The target is UPF0235 protein NITLEN_40402 from Nitrospiraceae, possibly a single domain of it: MTHPIVQDTKGGAIITIQVQPKASKSECVGLHGDALKVRVAAPPIDGRANDALLAFLAAQLKVPPSTLAIQAGAVGRHKRVLCTTLHAAEVLARLGLTAAKGPVV

The starting binder is an antibody Fv, numbered sequentially along each chain: VH: EVQLVESGGSVVQPGRALRLSCAASGITLSDSMMYWVRQAPGKGLEWLGVIRSRGGKTYYADSVKGRFTISRDNSKNTLYLQMNSLRIEDTAVYYCAKRPDLFLDSEYAMEVWGQGTTVTVSS VL: QSVLTQPRSVSGSPGQSVTISCTGTSSDVGGFNFVSWYQQHPGKAPKFMIYDDSERPSGVPDRFSGSKSGNTASLIISGLQAEDEADYYCSSDLVNYSMVFGGGTQLTVL

Predicted starting complex, target first:
């Protein structure tokens, strides 16, 4: 079974994210439809929303930021983020979103 | 209000170089992701390349890679397109555009385009 | 860089609905990519109408809607008005902040 939010590809795992901007702090909110909802705290004048998202995800996944890239959705609320160093199962585990028993904290 | 004004378009011969400018007001270019698009007479839109807000990293379409260079001068709030080795097929209206920024654009996906500047490459 | 395929022209009468298709491949439209739509009146710069396949920027009337299925995205214009007569382009976001446009569709309002 494919997990709609995190999927394996030849280049790594793709994470589907819905971003909520202008938050007071960055945090994973949880599943929202077919995406992981992530609140992102970044100064609006920096114009660096995607970089803030990637830095936050790198910290959550405990991977170097250089292993994450915006695969699609450079603009707008929906993003597809590529992680080159983890399989989808490991991404789900590190985010606490295992399919077998629901989220694991 | 955000405005983008292109200039520098002219008639030039094949093989020559030309630099286009895009003057911005109402935004700070170093905070913006900017791109160039062209449109040949009677034809569709063609994306040419992008300069990112952070670090100024650039990416180009294959049709212009190696011949065109995007840069910006933050002190003049101006974006540039340096076009070298111009060909007849480079004849077009050239637009600069600001890509939406999720945190700067209150209505999501606000994209701003200039009015265009015309480049004609003719022998 | 490939061009996304759009019909050359479509037409409709005031008040009707029209659909403009945008067909690509699994590597640009049908993959993990998002489609945008642009409107261009003669002599004018393009105007951003749809992003993220189906989202509208502020100020775009809700009679414009977008959808995507497989390798085909669609722009649907309902309640057609004379001012909707224009050229329409789809585009897809690609890696490294690059993008590709469709060939364009001329909409005529009869």
């Amino acid at each position: 079974m494919t997990h709609p939010i995190v999927q394996d590809t030849k280049g790594g795992a793709i994470i589907t994210i819905q971003v909520q901007p202008k938050a007071s702090k960055s945090e994973c909110v949880g599943l929202h439809g077919d995406a992981l909802k992530v609140r992102v705290a970044a100064p609006p004048i920096d114009g660096r929303a995607n970089d803030a998202l990637l830095a936050f995800l790198a910290a959550q996944l405990k991977v170097p930021p250089s292993t994450l890239a915006i695969q699609a959705g450079a603009v707008g609320r929906h993003k597809r983020v590529l992680c080159t160093t983890l399989h989808a199962a490991e991404v789900l585990a590190r985010l606490g979103l295992t399919a077998a028993k629901g989220p694991v904290v | 209000e955000v405005q983008l004004v292109e200039s520098g378009g002219s008639v030039v011969q094949p093989g020559r170089a030309l630099r286009l400018s895009c003057a911005a007001s109402g935004i700070t270019l170093s905070d913006s992701m900017m791109y160039w698009v062209r449109q040949a007479p009677g034809k569709g839109l063609e994306w040419l390349g992008v300069i990112r807000s952070r670090g100024g990293k650039t990416y180009y379409a294959d049709s212009v890679k190696g011949r065109f260079t995007i840069s910006r001068d933050n002190s003049k709030n101006t974006l540039y397109l340096q076009m070298n080795s111009l060909r007849i097929e480079d004849t077009a209206v050239y637009y600069c555009a600001k890509r939406p920024d999720l945190f700067l654009d209150s209505e999501y996906a606000m994209e701003v385009w200039g009015q265009g500047t015309t480049v004609t490459v003719s022998s | 860089q490939s061009v996304l395929t759009q019909p050359r022209s479509v037409s409709g009468s005031p008040g009707q609905s029209v659909t403009i298709s945008c067909t690509g491949t699994s590597s640009d439209v049908g993959g993990f990519n998002f489609v945008s739509w642009y409107q261009q009146h003669p002599g004018k710069a393009p105007k951003f109408m749809i992003y993220d396949d189906s989202e509208r920027p502020s100020g775009v009337p809700d009679r414009f809607s977008g959808s995507k299925s497989g390798n085909t995205a669609s722009l649907i214009i309902s309640g057609l008005q004379a001012e909707d007569e224009a050229d329409y382009y789809c585009s897809s976001d690609l890696v490294n902040y690059s993008m590709v446009f469709g060939g364009g569709t001329q909409l005529t309002v009869l």

All structures here are modeled, and every effect on binding is a prediction drawn from them rather than a measurement.

Step 1 replaces heavy-chain Arg99 with Ser, light-chain Tyr51 with Ser and light-chain Asp52 with Asn, which probably impairs binding. In the parent sequence, Arg99 lies against target Val75, Tyr51 covers target Gly76, and Asp52 hydrogen-bonds to the backbone of target Arg77 and His78. The variant cannot be placed reliably on the target. Smaller side chains and a lost charge may loosen the grip on this stretch, though their effects cannot be separated. The parent is kept.

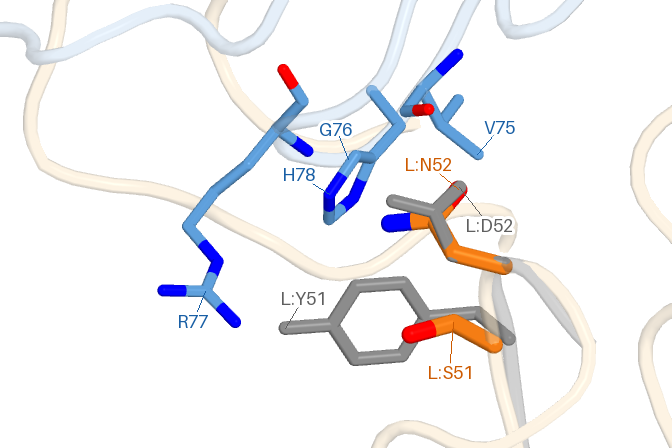
Light-chain Asp52 to Asn and Tyr51 to Ser are laid onto the parent's pose near target Val75 to His78, with old side chains gray, new ones orange and target residues blue. The close-ups each come from a single predicted structure, whose polar contacts are dashed; the discussion ignores those that don't recur across predictions.

Following step 2, heavy-chain Tyr108 to Phe with light-chain Asp52 to Ala and Leu94 to Tyr, the binder is predicted to bind more weakly. Tyr108 has no stable contact in the parent, and Leu94 only grazes target Gln71. The variant's position is uncertain, but alanine cannot make Asp52's side-chain hydrogen bonds, so that loss is a plausible contributor. The replacements are dropped.

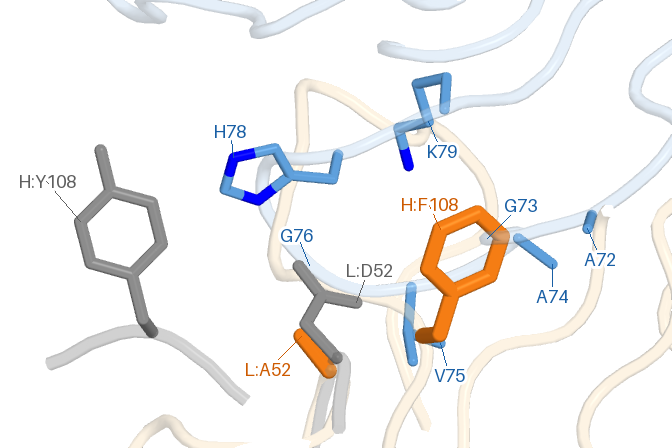
Light-chain Asp52 to Ala and heavy-chain Tyr108 to Phe are laid onto the parent's pose near target Ala72 to Gly76, His78 and Lys79.

Step 3 changes heavy-chain Met33 to Glu, in CDR-H1, and the modeled hold on the target becomes tighter. Methionine only brushes target Ala74, whereas glutamate rests against the target loop at Asp46 and Gly47 and hydrogen-bonds to Asp46 through its own backbone.

CDR-H3 also rearranges. Heavy-chain Leu102 gains a backbone hydrogen bond, and Asp105 a salt bridge, both to target Arg77. Leu102 leaves target Val19 and Pro21, and heavy-chain Asp101 leaves target Gly47. Since Glu33 and Asp46 are both acidic, the benefit probably comes from a better seating of the loops rather than attraction between them. This variant becomes the parent.

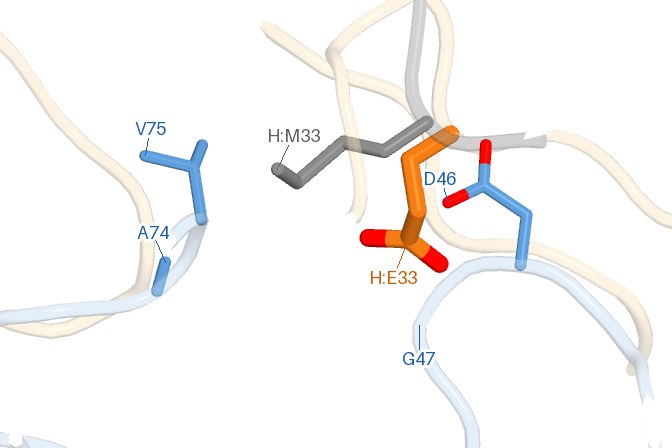
Heavy-chain Met33 to Glu is shown with target Asp46, Gly47, Ala74 and Val75.

In step 4, heavy-chain Glu33 to Val with light-chain Asn33 to Asp and Leu94 to Tyr probably lowers affinity, according to the model. No dependable pose emerges. A short, branched valine may not preserve Glu33's fit against target Asp46 and Gly47. However, Asn33 sits at the edge of target Gln71, Ala72 and Arg80, and Leu94 also borders Gln71, so either could share responsibility. The parent stands.

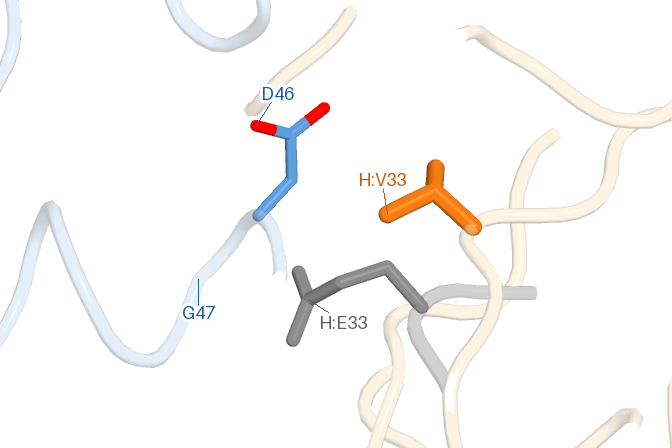
Heavy-chain Glu33 to Val is shown with target Asp46 and Gly47.

With heavy-chain Phe103 to Tyr introduced in step 5, predicted affinity falls sharply. This CDR-H3 phenylalanine nestles among target Val19, Pro21, Ala42 and Ala49, all nonpolar. Tyrosine adds only a hydroxyl, yet the complex can no longer be modeled with confidence. The likely explanation is that the patch offers the hydroxyl neither room nor a hydrogen-bonding partner. Phe103 stays.

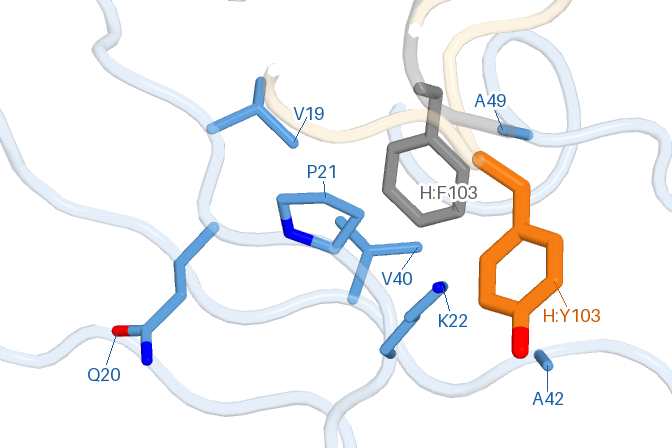
Heavy-chain Phe103 to Tyr is shown with target Val19 to Lys22, Val40, Ala42 and Ala49.

Step 6, light-chain Phe32 to Gln, probably impairs binding severely. The CDR-L1 ring lies across the target's strands at Gln7, Thr9, Ile14 and Arg80, while its backbone hydrogen-bonds to Arg80. The glutamine variant finds no reliable placement. Even where several neighbors are polar, their carbon atoms can form a platform that a flat ring presumably covers better than a flexible amide. Phe32 is retained.

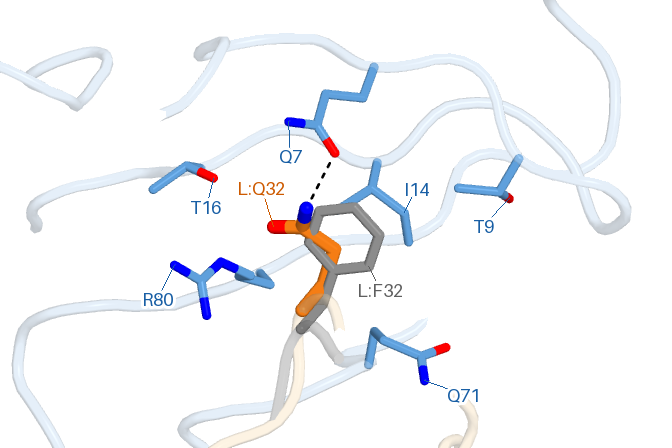
Light-chain Phe32 to Gln is shown with target Gln7, Thr9, Ile14, Thr16, Gln71 and Arg80.

Following light-chain Asn96 to Tyr in step 7, the binder is expected to bind far more weakly. This CDR-L3 asparagine has no persistent target contact in the parent, and the variant's pose is unresolved, so the contacts do not explain the result. A bulky ring might disturb the shape of the loop. The replacement is discarded.

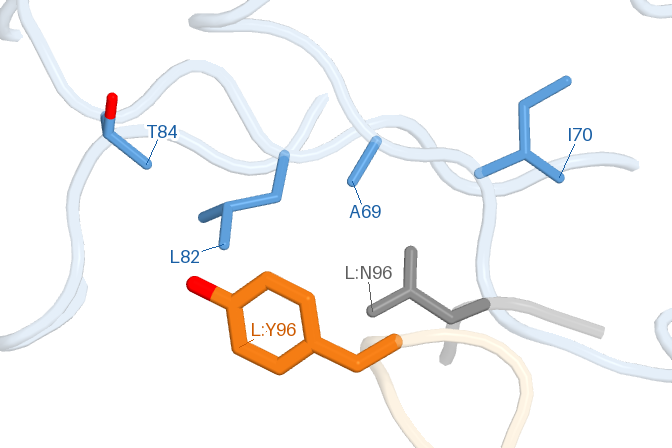
Light-chain Asn96 to Tyr is shown with target Ala69, Ile70, Leu82 and Thr84.

Step 8 combines heavy-chain Arg54 to Lys with light-chain Phe34 to Tyr and Leu94 to Glu, and the computed hold is much tighter. Tyr34, in CDR-L1, keeps the ring's contacts with target Ala72, Gly73, His78, Lys79 and Arg80 and adds a hydrogen bond to Arg80. Unlike the hydroxyl tried at heavy-chain position 103, this one has a polar partner in reach.

The other replacements remain peripheral: position 54 shifts from skimming target Ile45 to skimming Arg48, and Glu94, like leucine, only grazes target Gln71. Elsewhere, heavy-chain Arg99 settles against target Ala74 and hydrogen-bonds to its backbone, and light-chain Asp93 meets target Ala72. No single replacement can take the credit, and all three pass into the new parent.

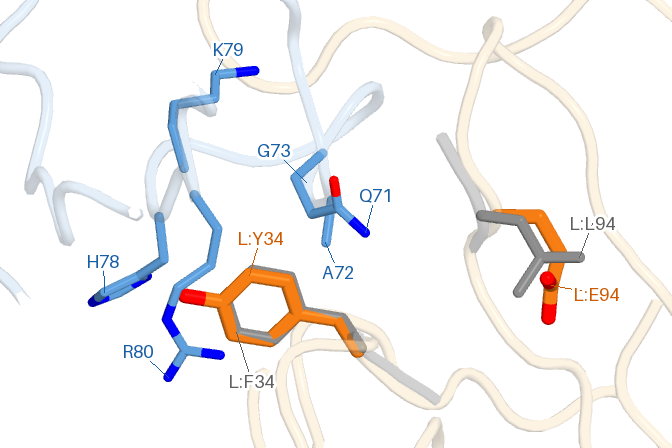
Light-chain Phe34 to Tyr and Leu94 to Glu are shown with target Gln71 to Gly73 and His78 to Arg80.

According to the model, step 9, light-chain Asp52 to Asn alone, probably lowers affinity. The CDR-L2 aspartate lies against target His78 and hydrogen-bonds to both its backbone and its side chain. Asparagine keeps only the backbone bond. Heavy-chain Glu33 and Ser53 also lose their hydrogen bonds to target Asp46, as does Arg99 to target Ala74. Because the two side chains are nearly the same size, the carboxylate itself appears to matter. The parent is unchanged.

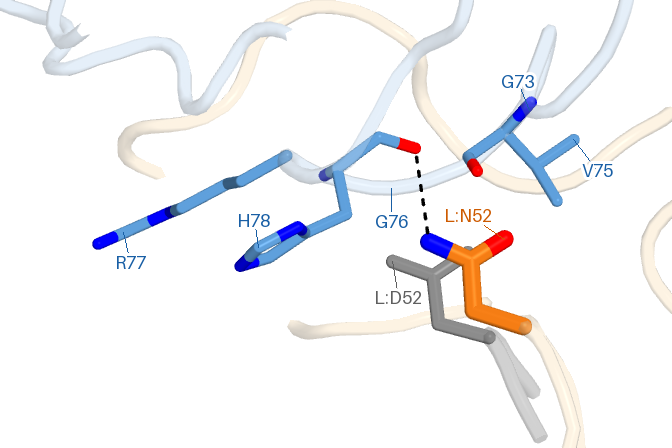
Light-chain Asp52 to Asn is shown with target Gly73 and Val75 to His78.

With light-chain Tyr34 to Asn introduced in step 10, modeled affinity falls. Asparagine still touches target Ala72 and finds a hydrogen bond to the backbone of target His78, but it gives up the ring's broad coverage and the bond to target Arg80. Heavy-chain Arg99 again loses its bond to target Ala74. A small polar group seems a poor substitute for the surface that phenylalanine or tyrosine supplies. Tyr34 remains.

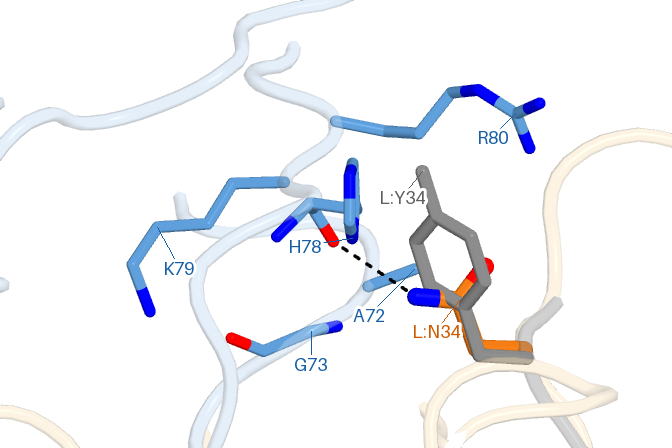
Light-chain Tyr34 to Asn is shown with target Ala72, Gly73 and His78 to Arg80.

Step 11, heavy-chain Leu104 to Phe and Asp105 to Glu with light-chain Tyr97 to Gly, probably impairs binding greatly. In the parent, Leu104 rests on target Ile45 and Asp46, Asp105 forms salt bridges with target Lys22 and Arg77, and Tyr97 contacts target Asn50, Ile70 and Ala74. The variant has no trustworthy pose. Glycine removes an entire ring from the interface, while the larger CDR-H3 side chains may cause crowding or misalign the salt bridges. Any of these could contribute, and none is kept.

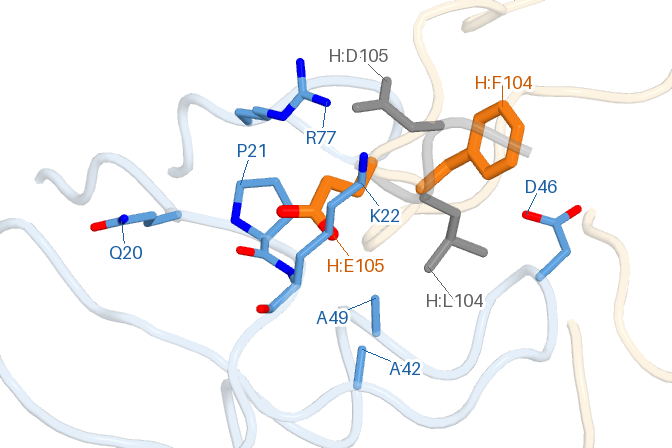
Heavy-chain Leu104 to Phe and Asp105 to Glu are laid onto the parent's pose near target Gln20 to Lys22, Ala42, Asp46, Ala49 and Arg77.

Following light-chain Ser98 to Gly in step 12, the binder is predicted to bind more strongly. Neither residue makes lasting contact with the target, so the effect is presumably indirect. Nearby in CDR-L3, Asn96 gains a backbone-to-backbone hydrogen bond with target Ile70, suggesting that glycine's flexibility lets the loop meet this strand. Heavy-chain Ser53 gains a hydrogen bond to target Arg48 and Phe103 reaches target Gln20, although Arg99 lets go of target Ala74. This variant becomes the parent.

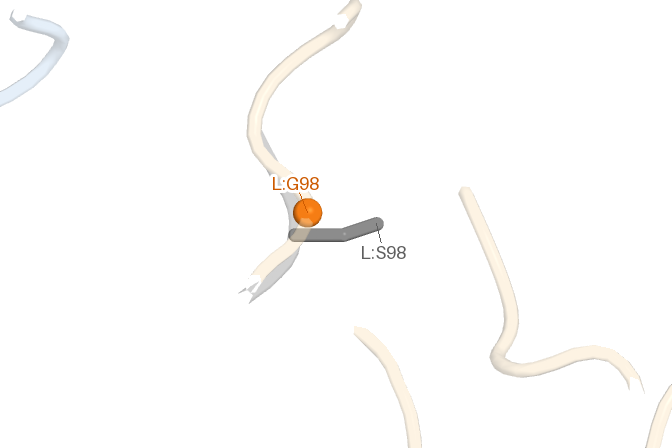
Light-chain Ser98 to Gly is shown, with no target residue close enough to be drawn.

Step 13 changes heavy-chain Ala109 to Gly, light-chain Asp52 to Asn and light-chain Pro57 to Leu, and the predicted hold is much looser. Of these, only Asp52 steadily engages the target in the parent, at His78. The variant's placement is uncertain. Beyond the loss of the carboxylate, introducing a glycine and removing a proline may make CDR-H3 and CDR-L2 less rigid. The parent is retained.

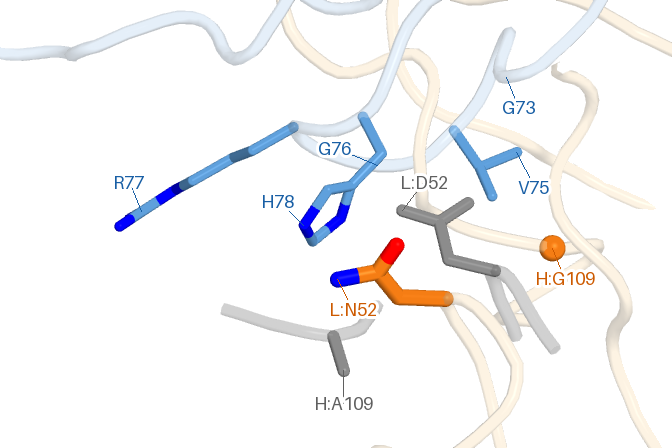
Light-chain Asp52 to Asn and heavy-chain Ala109 to Gly are laid onto the parent's pose near target Gly73 and Val75 to His78.

In step 14, the model indicates that light-chain Asp52 to Asn, made alone in the current parent, probably lowers affinity. As in step 9, the bond to the backbone of target His78 survives and the bond to its side chain does not. Heavy-chain Asp101 gains contact with target Gly47, and Leu102 with target Val19 and Ala49. These gains apparently do not offset the losses, which include heavy-chain Glu33's bond to target Asp46, Leu102's bond to target Val75 and Phe103's contact with target Gln20. Asp52 stays.

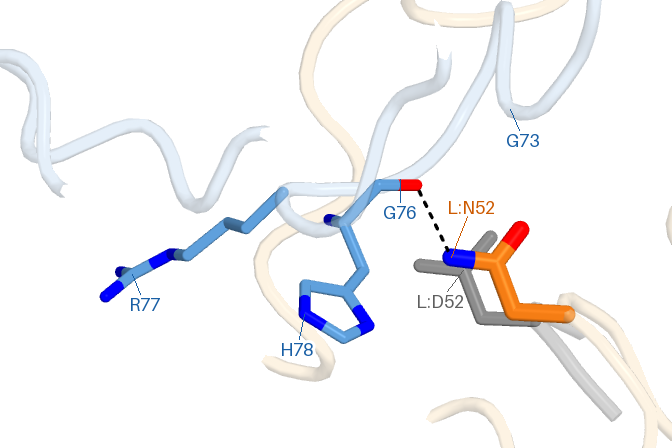
Light-chain Asp52 to Asn is shown with target Gly73 and Gly76 to His78.

With light-chain Tyr51 to Ile, Asp52 to Ser and Tyr97 to Phe introduced in step 15, computed affinity falls steeply. The variant cannot be positioned with confidence. It lacks the framework ring that covers target Val75 and Gly76, the carboxylate that engages target His78, and the hydroxyl of the ring beside target Asn50, Ile70 and Ala74. The other results at position 52 make serine a suspect, but its share is unknown. The replacements are dropped.

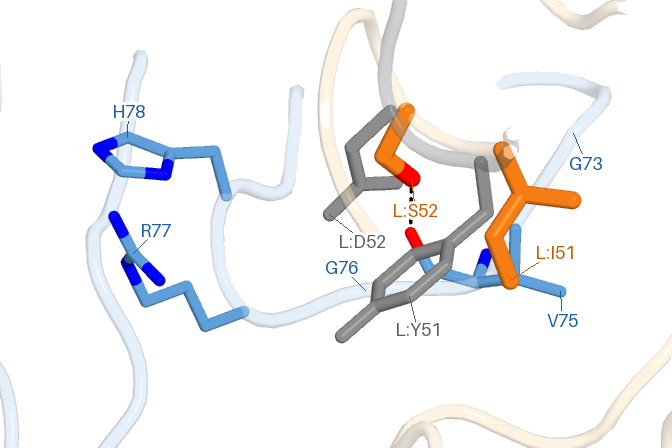
Light-chain Asp52 to Ser and Tyr51 to Ile are shown with target Gly73 and Val75 to His78.

The best design overall comes from step 12 and is predicted to bind far better than the starting antibody, with a confidently modeled interface. It carries heavy-chain Met33 to Glu and Arg54 to Lys, and light-chain Phe34 to Tyr, Leu94 to Glu and Ser98 to Gly.

Its sequence is: VH: EVQLVESGGSVVQPGRALRLSCAASGITLSDSEMYWVRQAPGKGLEWLGVIRSKGGKTYYADSVKGRFTISRDNSKNTLYLQMNSLRIEDTAVYYCAKRPDLFLDSEYAMEVWGQGTTVTVSS VL: QSVLTQPRSVSGSPGQSVTISCTGTSSDVGGFNYVSWYQQHPGKAPKFMIYDDSERPSGVPDRFSGSKSGNTASLIISGLQAEDEADYYCSSDEVNYGMVFGGGTQLTVL

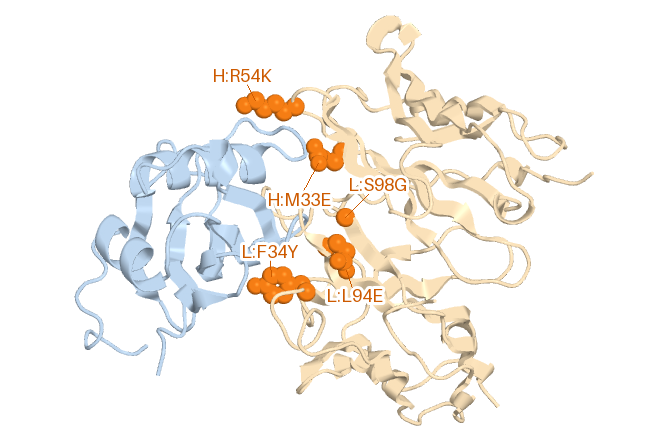
The whole final complex is shown with the target pale blue, the binder pale orange and the side chains that differ from the start as orange spheres.

Against this target, the predictions favor aromatic rings matched to their surroundings. Heavy-chain position 103 wants phenylalanine, without a hydroxyl, for the nonpolar patch around target Val19, Pro21 and Ala49. Light-chain Phe32 suits the strand surface at target Ile14 and Arg80, and light-chain position 34 wants a ring across target Ala72, Gly73 and His78 to Arg80. Tyr34 is in the best design, although its hydrogen bond to Arg80 is not evident there. Light-chain Tyr51 and Tyr97 also line the interface, but were replaced only in combinations.

Among polar residues, the predictions favor aspartate at light-chain position 52, facing target His78, and glutamate at heavy-chain position 33, beside target Asp46 and Gly47. In the final model, heavy-chain Lys98 and Arg52 form salt bridges with target Asp46 and Asp51, respectively, though neither was varied. Glycine at light-chain position 98 appears to help CDR-L3 meet the target's backbone at Ile70.

The changes to avoid, on these predictions, are trading the light-chain rings at 32 and 34 for amides, neutralizing light-chain Asp52, and placing tyrosine at heavy-chain 103 or light-chain 96.